# Fitting a nanobody around a target tryptophan

A tryptophan at the end of a helix, just before a glycine-isoleucine-proline loop, marks this site on an Actinomyces glyoxalase/fosfomycin resistance/dioxygenase domain-containing protein.

Target sequence: MKADLSAYITFEGRAREALEHYQTALGGKVLIETFRKWGIPTAPGHEDDVVYGVLRTDDGFVLRVKDRASDEEPVEQGTAWALCLNGEEAERLTACWNALTEGATIIEPLQEMPWGDLNGALIDAFGIRWSVNIGSSE

Starting nanobody: QWQLVESGGGLVQAGGSLRLSCTASGFIFSSYAFGWYRQTAGNEREWVAFINRKGSANYADSVKGRFTISRDNAKNTVYLQMNSLKPEDTAVYYCATIRLDGLPSRSWGQGTPVTVSS

Predicted structure:
């Protein structure tokens, strides 16, 4: 198997909702495995939480997600990292940005930078930091 | 090289009992949780029973009260005691390791067939 690298994000019961939101924004196929399907015990009402989830976009981007097990430490997303969506397809990447803004806190609006790119930053509805950059055609 | 080998399957009449074994080699047995799953033709594998590293167990509703999962760390073996068997329990039974640290995964044995005749 060819090596890959992806984000692997832990949520607090919202991994399915997050992954479906990202599927809407980025396109692609989702695979979700649940604690119930694997037979792993959970607190009541959490049996259908995500033990492992994957979004694979048509462009080959991969996002991996899971929900925190009840005996793990609380999730702290922090400020040190972000997902960066970068490219030159302005219409497509603007649509991705617009979809990601649903329920988000806008850090910097998507706007033209001094070097010609469009750039924006947000914290999405699930607490994940994103940077989106759209390069200018030359 | 690591392996999981299931044994103990066979033909049994309804109401009877079987004990399945899953023997592990090539890894540190006490560090893993295990599950039993079963599969009938044309269907996905169905979870049956789970046992964590400390020996705590959980069961699918369809087998609760009839099946017991256990582990013997000294023998590197997981067991499934199946009592009060029904024709609906007919399947190929698989044991699997369950890893949740890092990228979650299951690693499977080859399976042992169980047939419960009416």
């Amino acid at each position: 198997m060819k090596a890959d690298l992806s984000a692997y994000i832990t949520f607090e019961g919202r991994a399915r909702e997050a992954l479906e939101h990202y599927q809407t924004a980025l396109g692609g196929k989702v695979l979700i495995e649940t604690f119930r399907k694997w037979g792993i015990p959970t607190a009541p009402g959490h049996e259908d939480d995500v033990v492992y989830g994957v979004l694979r976009t048509d462009d080959g981007f991969v996002l991996r997600v899971k929900d925190r097990a009840s005996d793990e430490e609380p999730v702290e997303q922090g400020t040190a990292w972000a997902l960066c969506l970068n490219g030159e397809e302005a219409e497509r990447l603007t649509a991705c940005w617009n979809a990601l803004t649903e329920g988000a806190t806008i850090i910097e609006p998507l706007q033209e930078m001094p070097w010609g790119d469009l750039n924006g930053a947000l914290i999405d509805a699930f607490g994940i930091r994103w940077s989106v950059n759209i390069g200018s055609s030359e | 090289q690591w392996q999981l080998v299931e044994s103990g399957g066979g033909l049994v009449q309804a109401g009877g009992s079987l004990r399945l074994s899953c023997t592990a080699s090539g890894f540190i047995f006490s560090s893993y949780a295990f599950g039993w799953y079963r599969q009938t033709a044309g269907n996905e594998r169905e979870w049956v029973a789970f046992i964590n590293r400390k020996g705590s167990a959980n069961y699918a509703d369809s087998v609760k009260g009839r099946f017991t999962i256990s582990r013997d760390n000294a023998k590197n073996t997981v067991y499934l005691q199946m009592n009060s068997l029904k024709p609906e329990d007919t399947a190929v039974y698989y044991c699997a390791t369950i890893r949740l640290d890092g990228l979650p995964s299951r690693s499977w044995g080859q399976g042992t067939p169980v047939t419960v005749s009416s």

All structures and binding effects here are computed predictions, not measurements. Numbering is sequential along each chain, following no antibody scheme. Every replacement is made in the parent, the best nanobody so far.

## CDR3 and CDR2 around the helix end

The first round puts leucine in place of Arg106, which forms a salt bridge with target Glu33 and rests against target Trp38. True or false: this variant should outperform the parent?

False; it is predicted to do far worse. No reliable binding pose emerges, though losing arginine's charge and reach is a plausible cause.

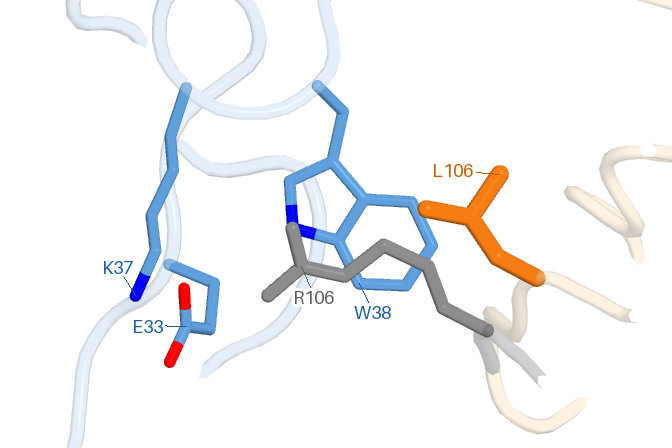
Leucine (orange) in place of Arg106 (gray), with target Glu33, Lys37 and Trp38 in blue. Only one of the repeated predictions is pictured each time, with dashes for its possible hydrogen bonds; the text follows the consensus of the predictions, so the two can differ.

Next come aspartate in place of Phe50, which covers the target's Gly39, Ile40 and Pro41, and tryptophan in place of Pro104, which meets the target's Tyr8, Trp38 and Tyr52. Is affinity likely to rise or fall?

Predicted affinity falls sharply, and the complex cannot be modelled with confidence. Charge against a nonpolar loop or bulk in proline's niche could be responsible.

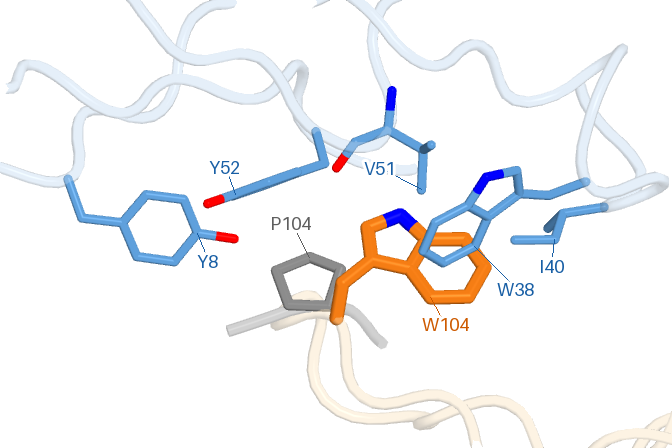
Tryptophan in place of Pro104, laid onto the parent's pose, with target Tyr8, Trp38, Ile40, Val51 and Tyr52.

Consider tyrosine in place of Gly102, whose backbone hydrogen-bonds to target Tyr8. Would one anticipate weaker binding?

Yes, weaker binding is predicted. The bond disappears and the ring only grazes target Tyr8 and Lys66. New contacts from the binder's Leu100 and Pro104 apparently fail to compensate.

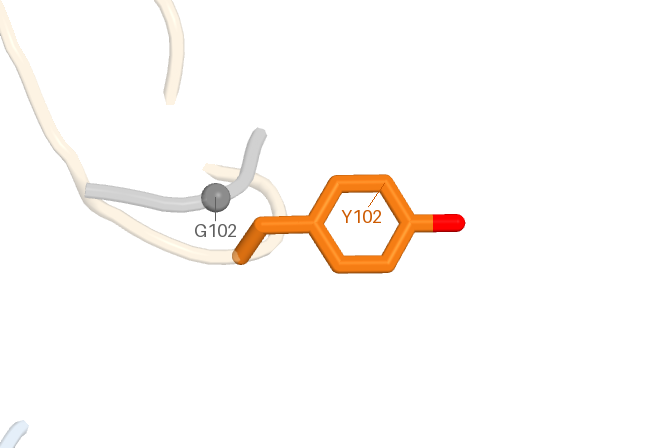
Tyrosine in place of Gly102.

Now take leucine in place of Asn58, which touches target Pro41, with phenylalanine in place of Leu100, which lies against target Trp38 and Ile40. Does binding stay intact?

No, modelled binding is badly impaired. Without a dependable pose, we cannot tell lost polarity at one position from crowding at the other.

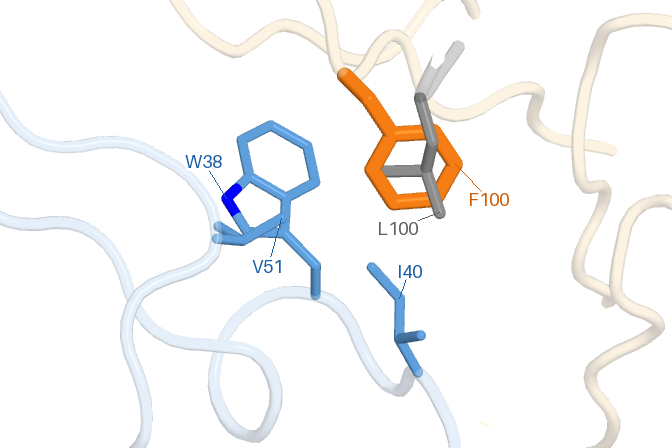
Phenylalanine in place of Leu100, with target Trp38, Ile40 and Val51.

## The Ile40 loop of the target and its margins

This round puts aspartate in place of Asn52 and serine in place of Arg99. Neither original residue has a steady target contact. Is the pair affinity-enhancing, affinity-reducing or neutral?

It is predicted to enhance affinity and becomes the parent. The binder's Asp52 makes no steady contact, Ser99 brushes target Trp38, and Pro104 gains contact with target Val51. CDR3 may settle better, but neither replacement can be credited alone.

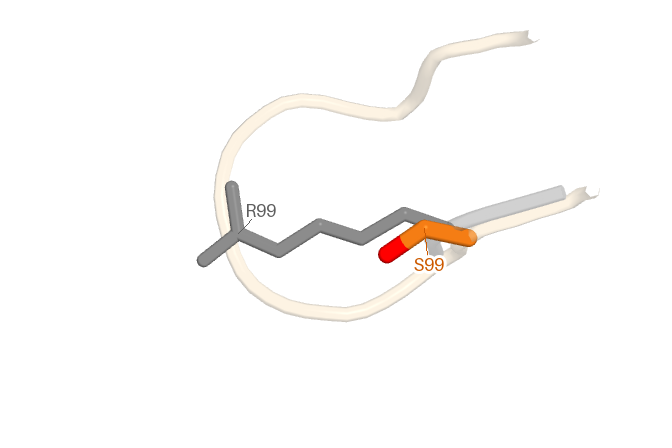
Serine in place of Arg99.

Try tryptophan in place of Phe50, over target Gly39 through Pro41, with phenylalanine in place of Ser105, which skims target Trp38. Does the binder become less sticky?

Yes, it is expected to be much less sticky. No trustworthy pose results; either larger ring might lack room.

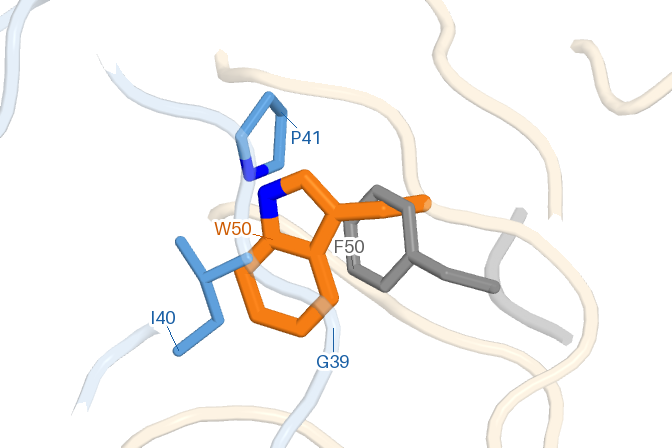
Tryptophan in place of Phe50, with target Gly39, Ile40 and Pro41.

In CDR1, leucine goes in place of Ala33, which has no lasting target contact. True or false: this should bind better than the parent?

True, predicted binding improves, and the replacement is kept. Leu33 reaches target Ile40, probably filling a hydrophobic gap, and the binder's Asp52 now meets target Pro41 and, despite their like charges, Asp71. The gain comes even though framework Tyr37 and Glu44 lose their respective holds on target Trp38 and Lys37.

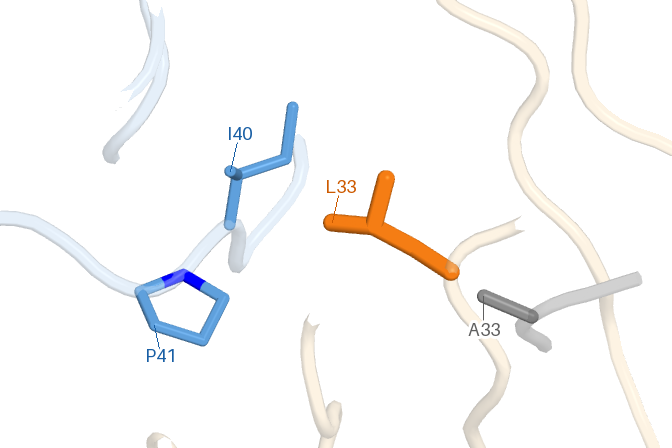
Leucine in place of Ala33, with target Ile40 and Pro41.

Next is threonine in place of Asn58, which in this parent touches target Pro41 and hydrogen-bonds to the backbone of target Gly39. Is it likely to gain or lose affinity?

It is predicted to lose a great deal. Threonine still touches target Pro41, but the hydrogen bond goes, as does Leu33's contact with target Ile40. The shorter side chain seems unable to anchor the loop.

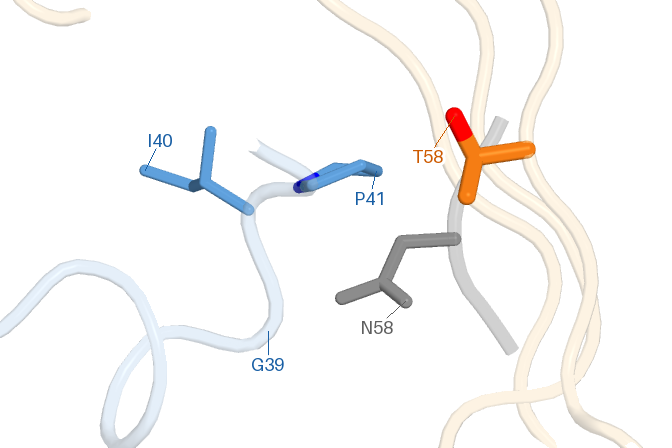
Threonine in place of Asn58, with target Gly39, Ile40 and Pro41.

Take methionine in place of Phe34, which lacks steady target contact, with alanine in place of Ser56, which grazes target Pro41. Would one anticipate poorer binding?

No, better binding is predicted, and both replacements carry forward. The contacts are essentially unchanged and do not explain the gain.

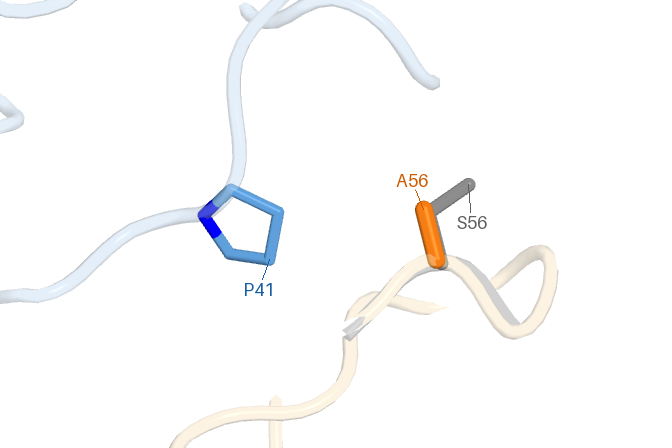
Alanine in place of Ser56, with target Pro41.

## CDR3 against the target's aromatic residues

Now phenylalanine returns in place of Met34, which has no steady target contact, alongside alanine in place of Gly102, the backbone partner of target Tyr8. Does this leave binding intact?

No, computed binding suffers greatly. The hydrogen bond is lost, as it is with tyrosine, and the binder's Asp101 approaches the like-charged target Glu72. Glycine may allow a backbone shape that side chains disfavor, although the reversal at position 34 could contribute.

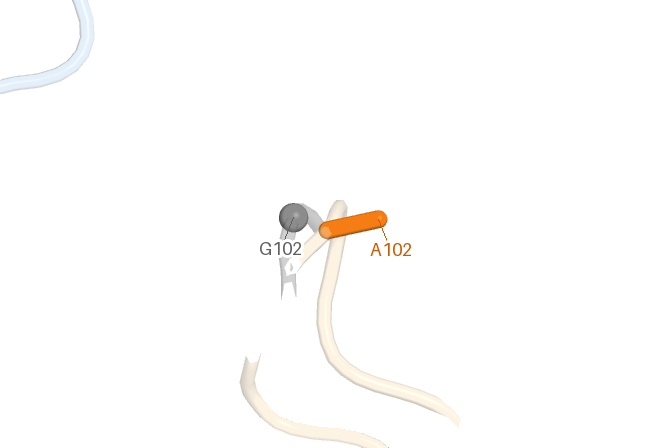
Alanine in place of Gly102.

This round pairs glutamine in place of Ile98, which presses against target Trp38 and Ile40, with tyrosine in place of Ser105, at the fringe of target Trp38. How would you classify it: enhancing, reducing or neutral?

It reduces predicted affinity. Gln98 keeps target Trp38 but loses target Ile40, and Tyr105 finds no steady partner. A polar amide may suit this greasy patch poorly, though its effect is not isolated.

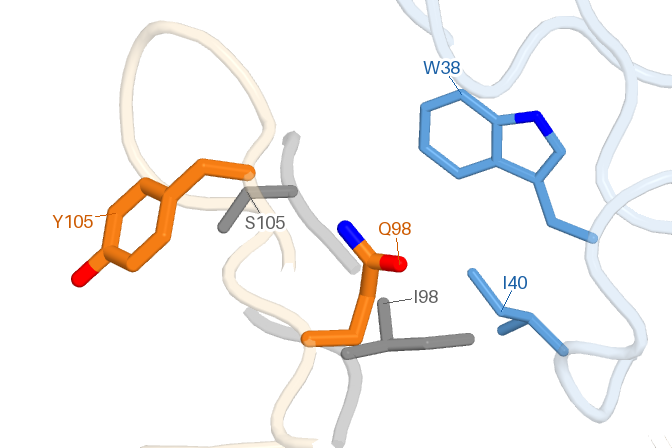
Glutamine in place of Ile98 and tyrosine in place of Ser105, with target Trp38 and Ile40.

Suppose threonine goes in place of Asn58, the partner of target Gly39 and Pro41, and glycine in place of Leu103, which leans on target Tyr8 and Tyr52. Is the binder less sticky?

Yes, far less in the prediction. The bond to target Gly39 vanishes again, Gly103 scarcely reaches the tyrosines, and framework Trp47 loses its hydrogen bonds to the target helix. Threonine alone is harmful in an earlier parent, so glycine's share is uncertain.

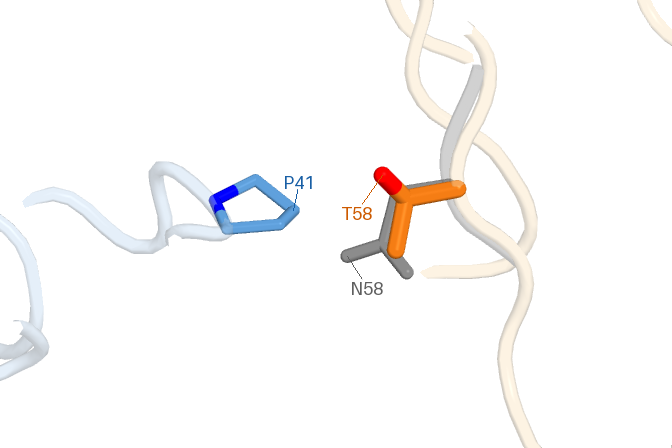
Threonine in place of Asn58, with the parent laid onto the new pose beside target Pro41.

## CDR1 and CDR2 between the target's loops

Here alanine goes in place of Leu33, which contacts target Ile40, and tyrosine in place of Asn58, which holds target Gly39 and Pro41. True or false: the variant should beat the parent?

False; its predicted binding is far weaker, with no credible pose. Giving up both a hydrophobic contact and asparagine's hydrogen bond is a likely explanation.

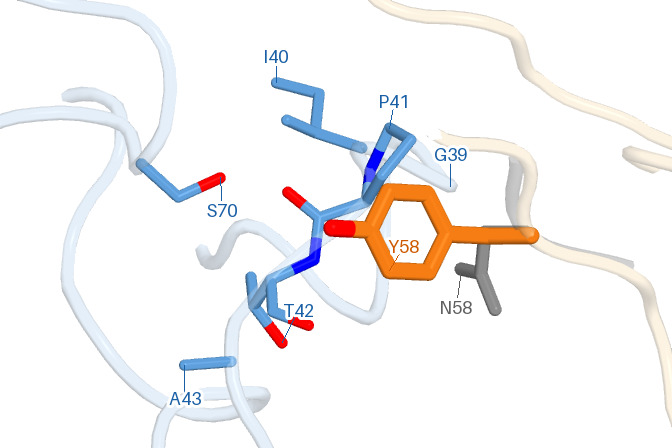
Tyrosine in place of Asn58, laid onto the parent's pose, with target Gly39 through Ala43 and Ser70.

Consider tyrosine in place of Arg53, which forms salt bridges with target Asp71 and Glu72 and a backbone hydrogen bond to that aspartate. Should affinity grow or shrink?

It is expected to shrink greatly. Tyrosine makes no steady contact, and the binder's Asp52 and Lys54 also let go of target Asp71. Positive charge probably holds this stretch of CDR2 against the acidic loop.

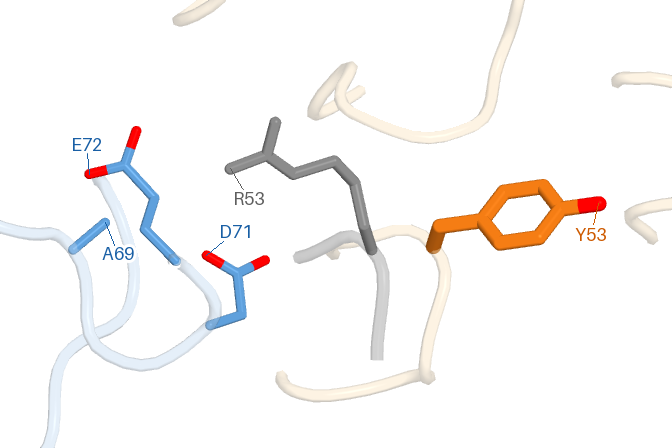
Tyrosine in place of Arg53, with target Ala69, Asp71 and Glu72.

Now put tyrosine in place of Leu33, the neighbor of target Ile40. Would one anticipate a weaker grip?

Yes, a much weaker one is predicted. Yet tyrosine keeps that contact, adds target Pro41 and hydrogen-bonds to target Asp71. These contacts do not explain the loss; perhaps the ring is costly to accommodate.

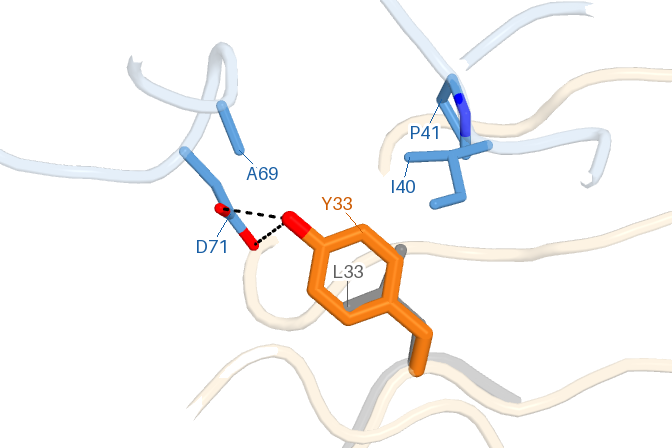
Tyrosine in place of Leu33, with target Ile40, Pro41, Ala69 and Asp71.

## The whole interface

The best design carries Leu33, Met34, Asp52, Ala56 and Ser99, and is predicted to bind far better than the starting nanobody, in a confidently modelled pose.

Its sequence: QWQLVESGGGLVQAGGSLRLSCTASGFIFSSYLMGWYRQTAGNEREWVAFIDRKGAANYADSVKGRFTISRDNAKNTVYLQMNSLKPEDTAVYYCATISLDGLPSRSWGQGTPVTVSS

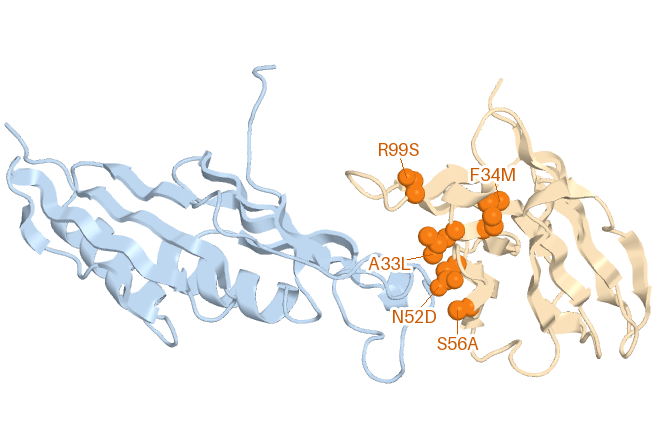
The final complex, with the target pale blue, the binder pale orange and side chains that differ from the start as orange spheres.

The predictions favor moderately sized nonpolar side chains against the target's Trp38, Ile40 and nearby tyrosines, supplied by the binder's Leu33, Ile98, Leu103 and Pro104. They also favor keeping Trp47, Phe50 and Arg106 around the helix end. The preferred polar anchors are Asn58 for the backbone of target Gly39, Gly102 for target Tyr8, and positively charged Arg53 for target Asp71 and Glu72.

They disfavor giving position 102 a side chain, or trading away Asn58, Arg53 or Arg106. Every round that adds a larger aromatic ring at the interface also loses predicted affinity, although many include a second replacement. Even a variant with more contacts can fare worse, so the models favor a side chain sized to its gap.